# Side-chain swaps in a minibinder against a universal stress protein

The target is a UspA-family nucleotide-binding universal stress protein from Hyphomicrobiales: MSSRYPLGTIMIHLPTVDVIPRLMNVAVPIARDHSAHIVGLHLIPRIPPDVVDPLGGEWLSMQMERDNQLAEEVGAAFNRAAATETISNSWLQLDARDVNATQLACRTCRNADLVVTAQAAEELPSYYRPEDLVLGAGRPVLVVPTSGDYTDVGHTVLIAWNGSREAARAAFDALPLIQKGAKVYILCVEAGHNEPGKGLVPGDALARTLSRHGLDVENMTSRPDRTSVGGEILNRASDLGADLIVMGCYGHSRLRETVFGGATQSIIDQMTVPILMSH

The starting design is a 71-residue minibinder: MFYLKNFIEFLSKFSEEKLKKQFKKFGKLAIKYIKRIEKGEDDNEYDREVFDYVQQTLEALIILLEEKEEK

Folding the sequences together gives this model.
Amino acid sequence: MSSRYPLGTIMIHLPTVDVIPRLMNVAVPIARDHSAHIVGLHLIPRIPPDVVDPLGGEWLSMQMERDNQLAEEVGAAFNRAAATETISNSWLQLDARDVNATQLACRTCRNADLVVTAQAAEELPSYYRPEDLVLGAGRPVLVVPTSGDYTDVGHTVLIAWNGSREAARAAFDALPLIQKGAKVYILCVEAGHNEPGKGLVPGDALARTLSRHGLDVENMTSRPDRTSVGGEILNRASDLGADLIVMGCYGHSRLRETVFGGATQSIIDQMTVPILMSH
Amino acid sequence: MFYLKNFIEFLSKFSEEKLKKQFKKFGKLAIKYIKRIEKGEDDNEYDREVFDYVQQTLEALIILLEEKEEK
Repeated sequence: MSSRYPLGTIMIHLPTVDVIPRLMNVAVPIARDHSAHIVGLHLIPRIPPDVVDPLGGEWLSMQMERDNQLAEEVGAAFNRAAATETISNSWLQLDARDVNATQLACRTCRNADLVVTAQAAEELPSYYRPEDLVLGAGRPVLVVPTSGDYTDVGHTVLIAWNGSREAARAAFDALPLIQKGAKVYILCVEAGHNEPGKGLVPGDALARTLSRHGLDVENMTSRPDRTSVGGEILNRASDLGADLIVMGCYGHSRLRETVFGGATQSIIDQMTVPILMSH
Repeated sequence: MFYLKNFIEFLSKFSEEKLKKQFKKFGKLAIKYIKRIEKGEDDNEYDREVFDYVQQTLEALIILLEEKEEK
């Protein structure tokens, strides 16, 4: 499709060395398909004064040196991984010492076409929450599970659909990641507590629109009986052999009328395949 | 716990008396920041950053105090 605009810049958020192989394994094939530039992004977080005061300046100096050493190690590991891949790349290291790291990350990621980041884990810095990046970056975020190897995504895609603007943004943001010949499932999950027949948004109009992009699309419905919406999405993805889930990100309590608001955190915590999220 | 090893390494230089003093200080900080997080909105990231450091500092202090009591 020479008339389509490919992804030009993919930003990979790299808080530690340990995530680099897994995130590069996802991002490099995508970058190759699009002739994209990969940016490795590392943020040095601020050190709160309230922690410094009781520990003292010696601790502060030690912690600053360790944060700088980590940044150097992550940068070196990224450069080595990128060098073996023969891809356009650069390293971006930012100091979040005057602002919170999440807001700086979001501002930076607004300059990319796609953001790749890891699922939150106890081994990762606590300031790192992938849902905050999705909510603030204004760009699609591909969240990658903490375990497994994901080198070839976009062949069996599950789109979680509830008719929201967030779901619509995610569905269309996913188009560059959907491979030729892919099978696409639109999963329409009926929201709880709605009046009978009011909790299901039909997916057939979306299916028709996606089919005009040449996609092989199947529309399906599901009603979470005893499972959460997030659990239902994960179960159906597993049943269908999906290698990519696509969904909206619904972060704040102001979305209480949508069951998908609670699903975002649950899905990120329990994810089994990469998930593309948009807000 | 991402910073735990760093805290253990730094605090391991402290005497048992100094470790106990720090444990009391960080216990008070933990209570302070739990209350702030419970009262604040979801976007109070500074308070969550402080609490994360406080939790890891307390865990390191517990580990080190238990090691000194075993001797």

The site centres on the target's stretch from R46 to L70, where nonpolar P48, P54, L55, W59 and M62 lie among charged residues. Binder helices 1 and 2 cover the later part of this stretch, while helix 3 meets the earlier part and neighbouring loops. All structures and binding changes are computational predictions, not measurements. Each mutant is built on and compared with the incumbent, the best design so far.

## 1. F10K

In the F10K variant, the binder's predicted hold on the target is much weaker. F10, in helix 1, rests against target E58, W59 and M62, whereas the lysine mutant cannot be placed reliably. A flexible, charged chain is probably a poor substitute for a ring beside tryptophan and methionine.

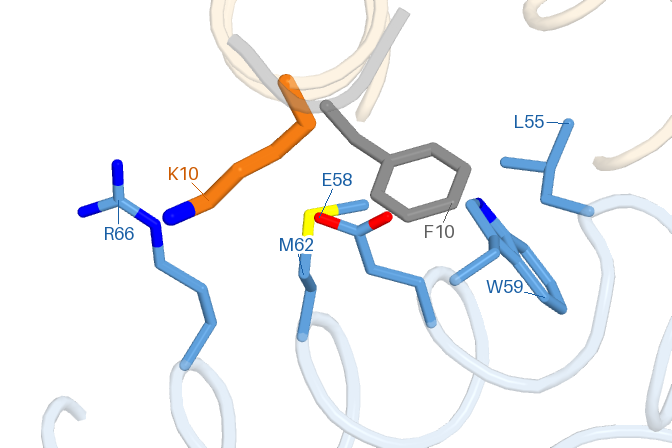
F10K near target E58, W59 and M62, with the old side chain gray, the new one orange and target residues blue. Only one of the repeated predictions is pictured each time, with dashes for its possible hydrogen bonds; the text goes by what most predictions agree on, which may be fewer bonds.

## 2. F10L

F10L is a predicted loss for binding. Leucine still reaches target W59 and M62, trading E58 for Q63, but binder Y53 loses W59 and F7 loses L55. Hydrophobicity alone seems insufficient here, suggesting that the ring's size and flat face matter.

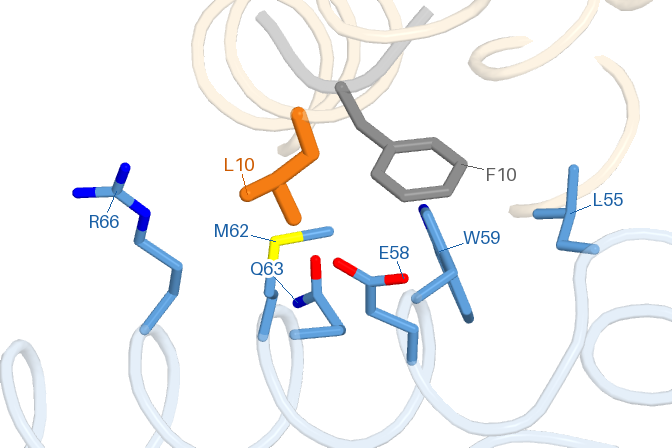
F10L with target E58, W59, M62 and Q63.

## 3. F2M

Computed against the incumbent, F2M is roughly flat for binding. F2, in the binder's N-terminal loop, lies against target T16, L70, L124 and P125. Methionine retains only P125, while helix 3 picks up hydrogen bonds to target T102 and Q103, which may compensate. The starting design remains the incumbent.

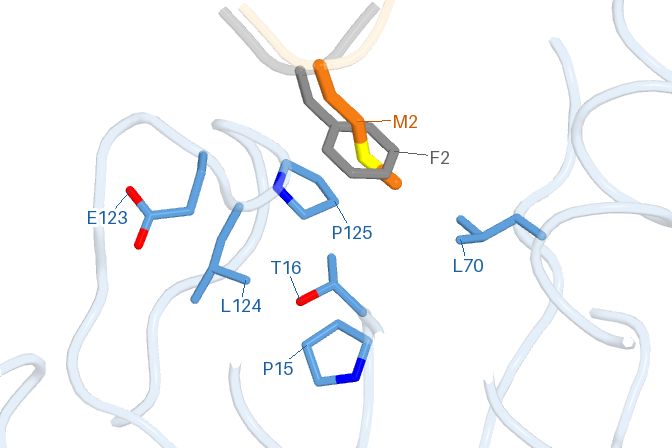
F2M with target T16, L70, L124 and P125.

## 4. F2Y

With F2Y, the binder's modelled hold is essentially unchanged. Tyrosine keeps target L70 and P125 but gives up T16 and L124. This patch appears to tolerate different large, mostly nonpolar side chains. The swap is not kept.

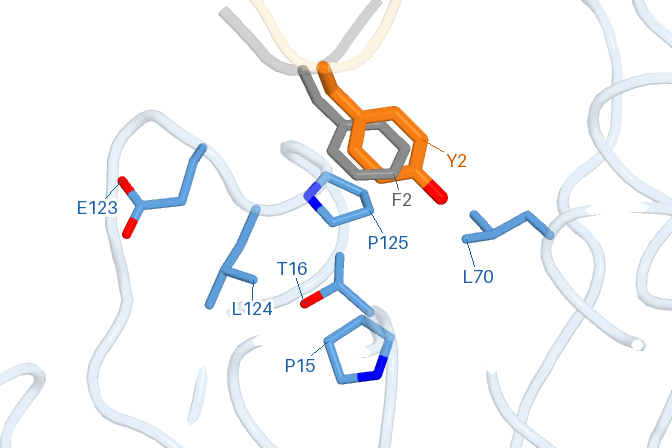
F2Y with target T16, L70, L124 and P125.

## 5. E9N

E9N is a predicted gain for binding. The helix 1 glutamate forms a salt bridge with target R66, while asparagine makes no lasting target contact, so the local change does not explain the result. Farther away, binder Y46 shifts its packing from target R46 to D50, and binder R48 is no longer close to the like-charged target R129. Either change may contribute. This mutant becomes the incumbent.

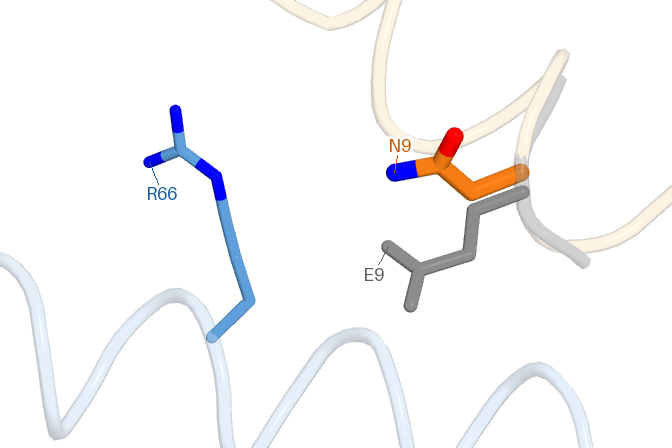
E9N with target R66.

## 6. F2W and E45H

Modelled together, F2W and E45H leave binding about level. The binder shifts on the target, and tryptophan leaves the patch F2 occupied, only grazing target Q69. In helix 3, E45 hydrogen-bonds to target N100 and Q103, whereas histidine sits against T102 and D132. The two effects cannot be separated, and neither swap is carried forward.

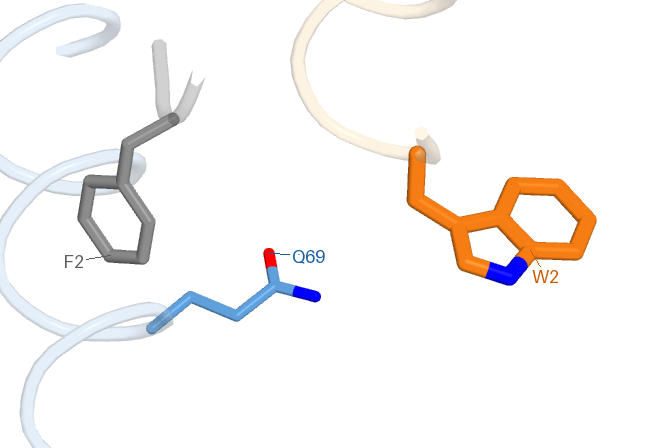
F2W near target Q69, with the old binder overlaid on the new pose.

## 7. F7L

In the F7L variant, the expected hold on the target stays about the same. F7, in helix 1, touches target L55 and W59. Leucine keeps W59, and binder F10 takes up L55, which may explain why the ring is dispensable here. The incumbent stands.

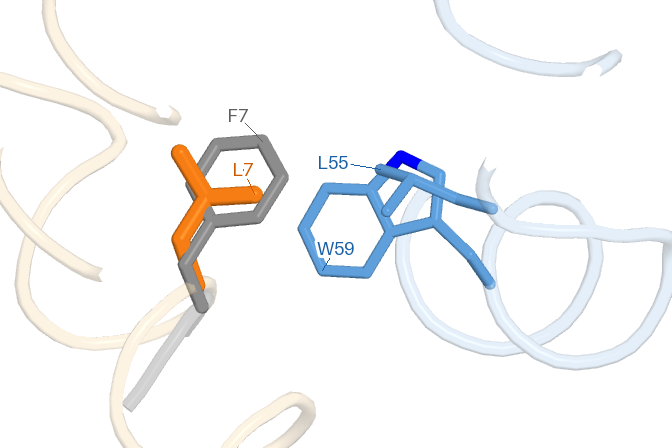
F7L with target L55 and W59.

## 8. N6P

N6P is a large predicted loss. N6, in helix 1, both leans on and hydrogen-bonds to target R66. Proline keeps the contact without the bond, the binder shifts, and its F2 loses target L124 and P125. Lacking a backbone NH, proline may also distort the helix.

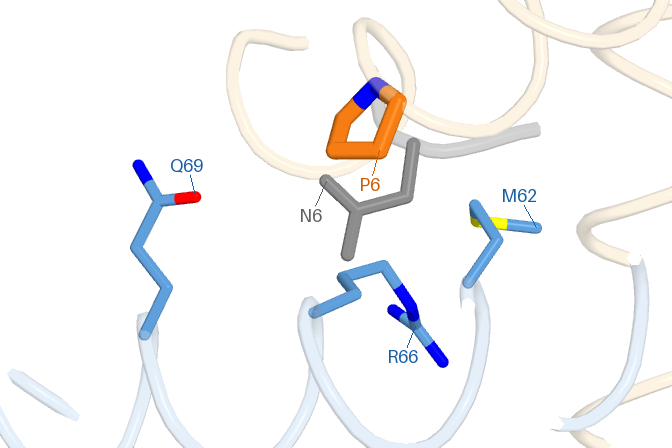
N6P with target M62, R66 and Q69, with the old binder overlaid on the new pose.

## 9. F2Q

Computed against the incumbent, F2Q is strongly negative for binding. Glutamine abandons the patch around target L70 and P125 and merely brushes E123, while binder Y46 loses target D50. Polarity is a plausible cause, since methionine and tyrosine are tolerated. Lost packing alone is an incomplete explanation, because tryptophan also leaves the patch in the neutral mutant 6.

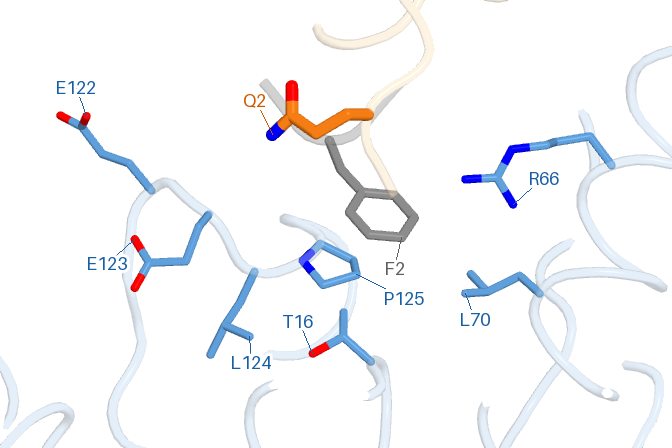
F2Q with target T16, L70, E123 and P125.

## 10. V50S

With V50S, the binder's predicted hold is weaker. This helix 3 valine contacts target P48 and D50, and serine keeps only P48. Binder Y46 also loses target P48, P49 and its hydrogen bond to D50. Valine's branched, nonpolar bulk probably helps seat the helix against these prolines.

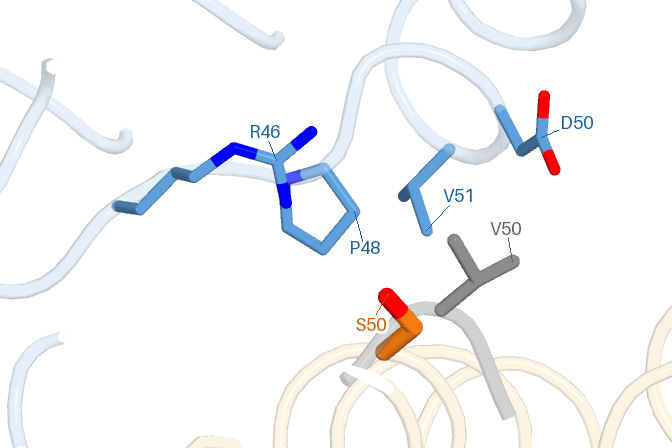
V50S with target R46, P48, D50 and V51.

## 11. F2Y and F26Y

Combining F2Y and F26Y gives a modelled loss for binding. Y2 retains target L124 and P125 but not T16 or L70. In helix 2, Y26 preserves phenylalanine's contacts with target P54 and L55 and adds a hydrogen bond to the V51 backbone. F2Y alone is neutral on the starting design, which points tentatively to position 26.

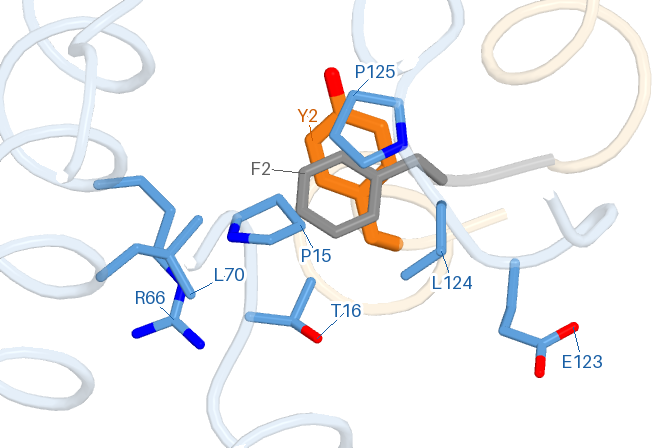
F2Y with target T16, L70, L124 and P125.

## 12. F26Y

Computed alone, F26Y is negative for binding, so it is enough to account for the previous result. Tyrosine again keeps target P54 and L55 and bonds to the V51 backbone. The contacts show no obvious defect, but stripping water from the hydroxyl may cost more than its bond returns.

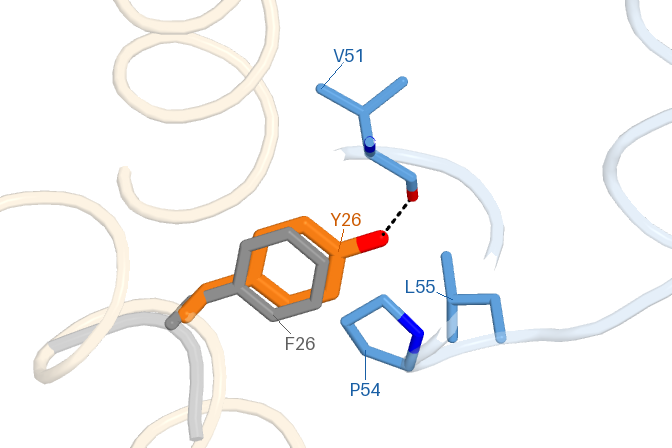
F26Y with target V51, P54 and L55.

## 13. N6T

In the N6T variant, the modelled hold is weaker. Threonine preserves both the packing and the hydrogen bond with target R66, so that bond alone does not explain the preference for asparagine. Elsewhere, binder Y46 loses target D50 and binder R48 again approaches target R129. Like proline, β-branched threonine may fit this part of the helix poorly.

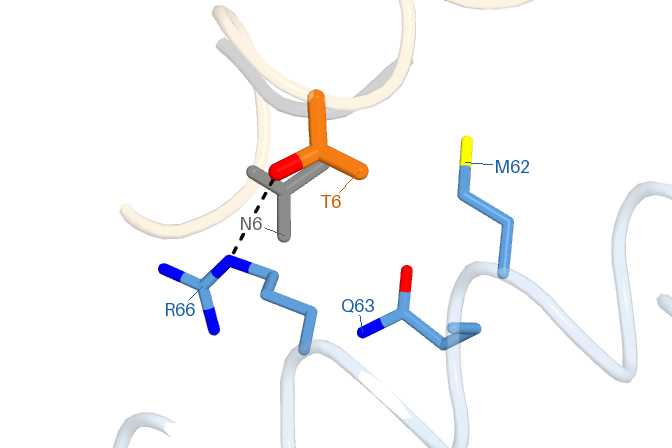
N6T with target M62, Q63 and R66.

## 14. F10L

F10L, now on the E9N background, is a large predicted loss. With the ring gone from target E58, W59 and M62, no dependable binding arrangement emerges. The direction matches mutant 2 and reinforces the case for an aromatic side chain here.

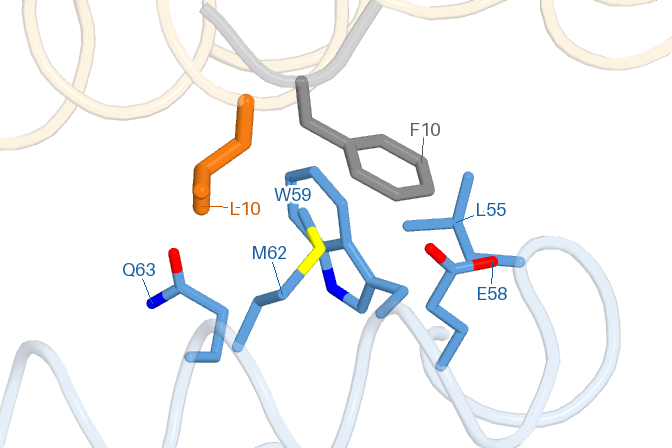
F10L with target L55, E58, W59 and M62.

## 15. Y3H and L29N

Computed against the incumbent, Y3H with L29N is strongly negative for binding. Y3, in helix 1, lies against target Q63, while L29, in helix 2, only skims D50 and P54. The mutant's placement is too uncertain to assign contacts. Both swaps reduce nonpolar surface, but neither can be blamed individually.

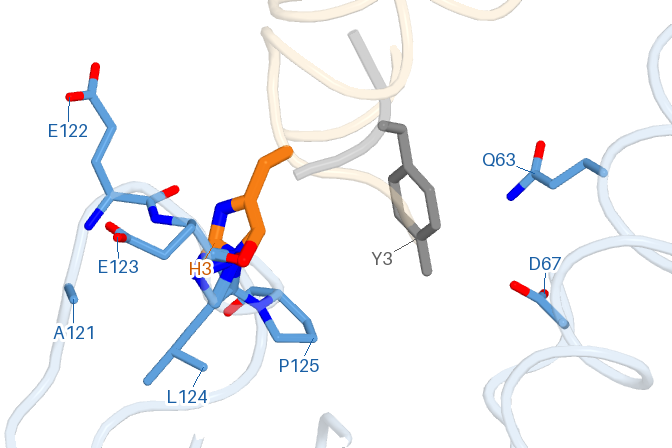
Y3H with target Q63, D67 and the stretch from A121 to P125.

## 16. E49M and V54S

With E49M and V54S, both in helix 3, the binder's predicted hold is stronger. E49 forms a salt bridge with target R46 and a hydrogen bond with N100. Methionine instead nestles against target P45, P48 and Y127, whose rings suit a flexible nonpolar chain, and binder E45 takes over the salt bridge. Binder position 54 has no persistent target contact before or after. The contacts suggest a role for methionine, but neither swap is tested alone. Both enter the incumbent.

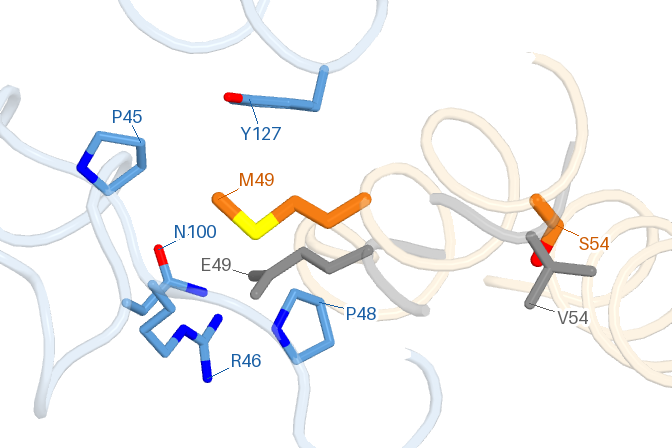
E49M and V54S with target P45, R46, P48, N100 and Y127.

## 17. I8K

I8K is predicted to be roughly binding-neutral. Neither isoleucine nor lysine at this helix 1 position steadily touches the target, which probably explains the tolerance. Binder F2 regains target L124, lost in the previous mutant, without evident benefit. The swap is not kept.

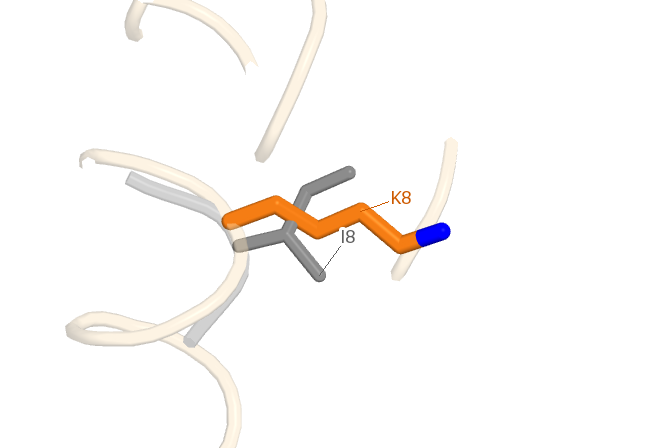
I8K, with no target residue close enough to be drawn.

## Final design

The overall best is mutant 16, which carries E9N, E49M and V54S and is predicted to bind far better than the start: MFYLKNFINFLSKFSEEKLKKQFKKFGKLAIKYIKRIEKGEDDNEYDRMVFDYSQQTLEALIILLEEKEEK

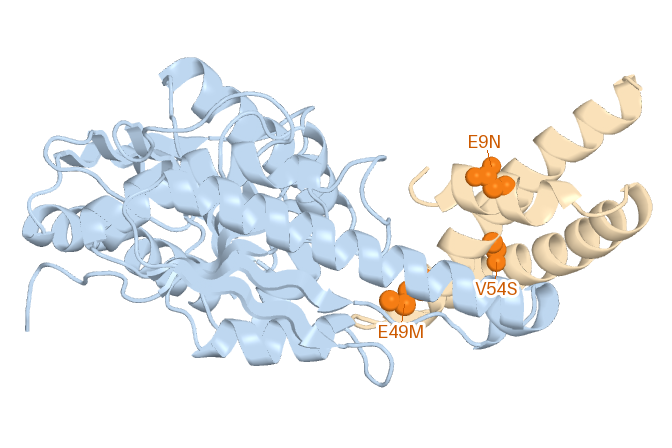
The final complex, with the target pale blue, the binder pale orange and side chains that differ from the start as orange spheres.

## What the predictions favor

The predictions favor phenylalanine at binder position 10, against target W59 and M62, and at 26, against P54 and L55. Position 2, by target L70 and P125, accepts phenylalanine, tyrosine or methionine, and position 7 accepts phenylalanine or leucine. Near target R66, asparagine is preferred at both 6 and 9, although only N6 contacts it.

In helix 3, the favored arrangement surrounds target P48 with nonpolar surface from binder Y46, M49, V50 and Y53, with M49 supported only in combination with S54. Binder Y33 and Y46 hydrogen-bond to target D50, and binder E45 pairs with target R46.

The swaps to avoid are lysine or leucine at 10, glutamine at 2, proline or threonine at 6, tyrosine at 26, serine at 50, and Y3H together with L29N. Overall, well-fitted nonpolar contact appears to count for more at this site than an extra hydrogen bond or salt bridge.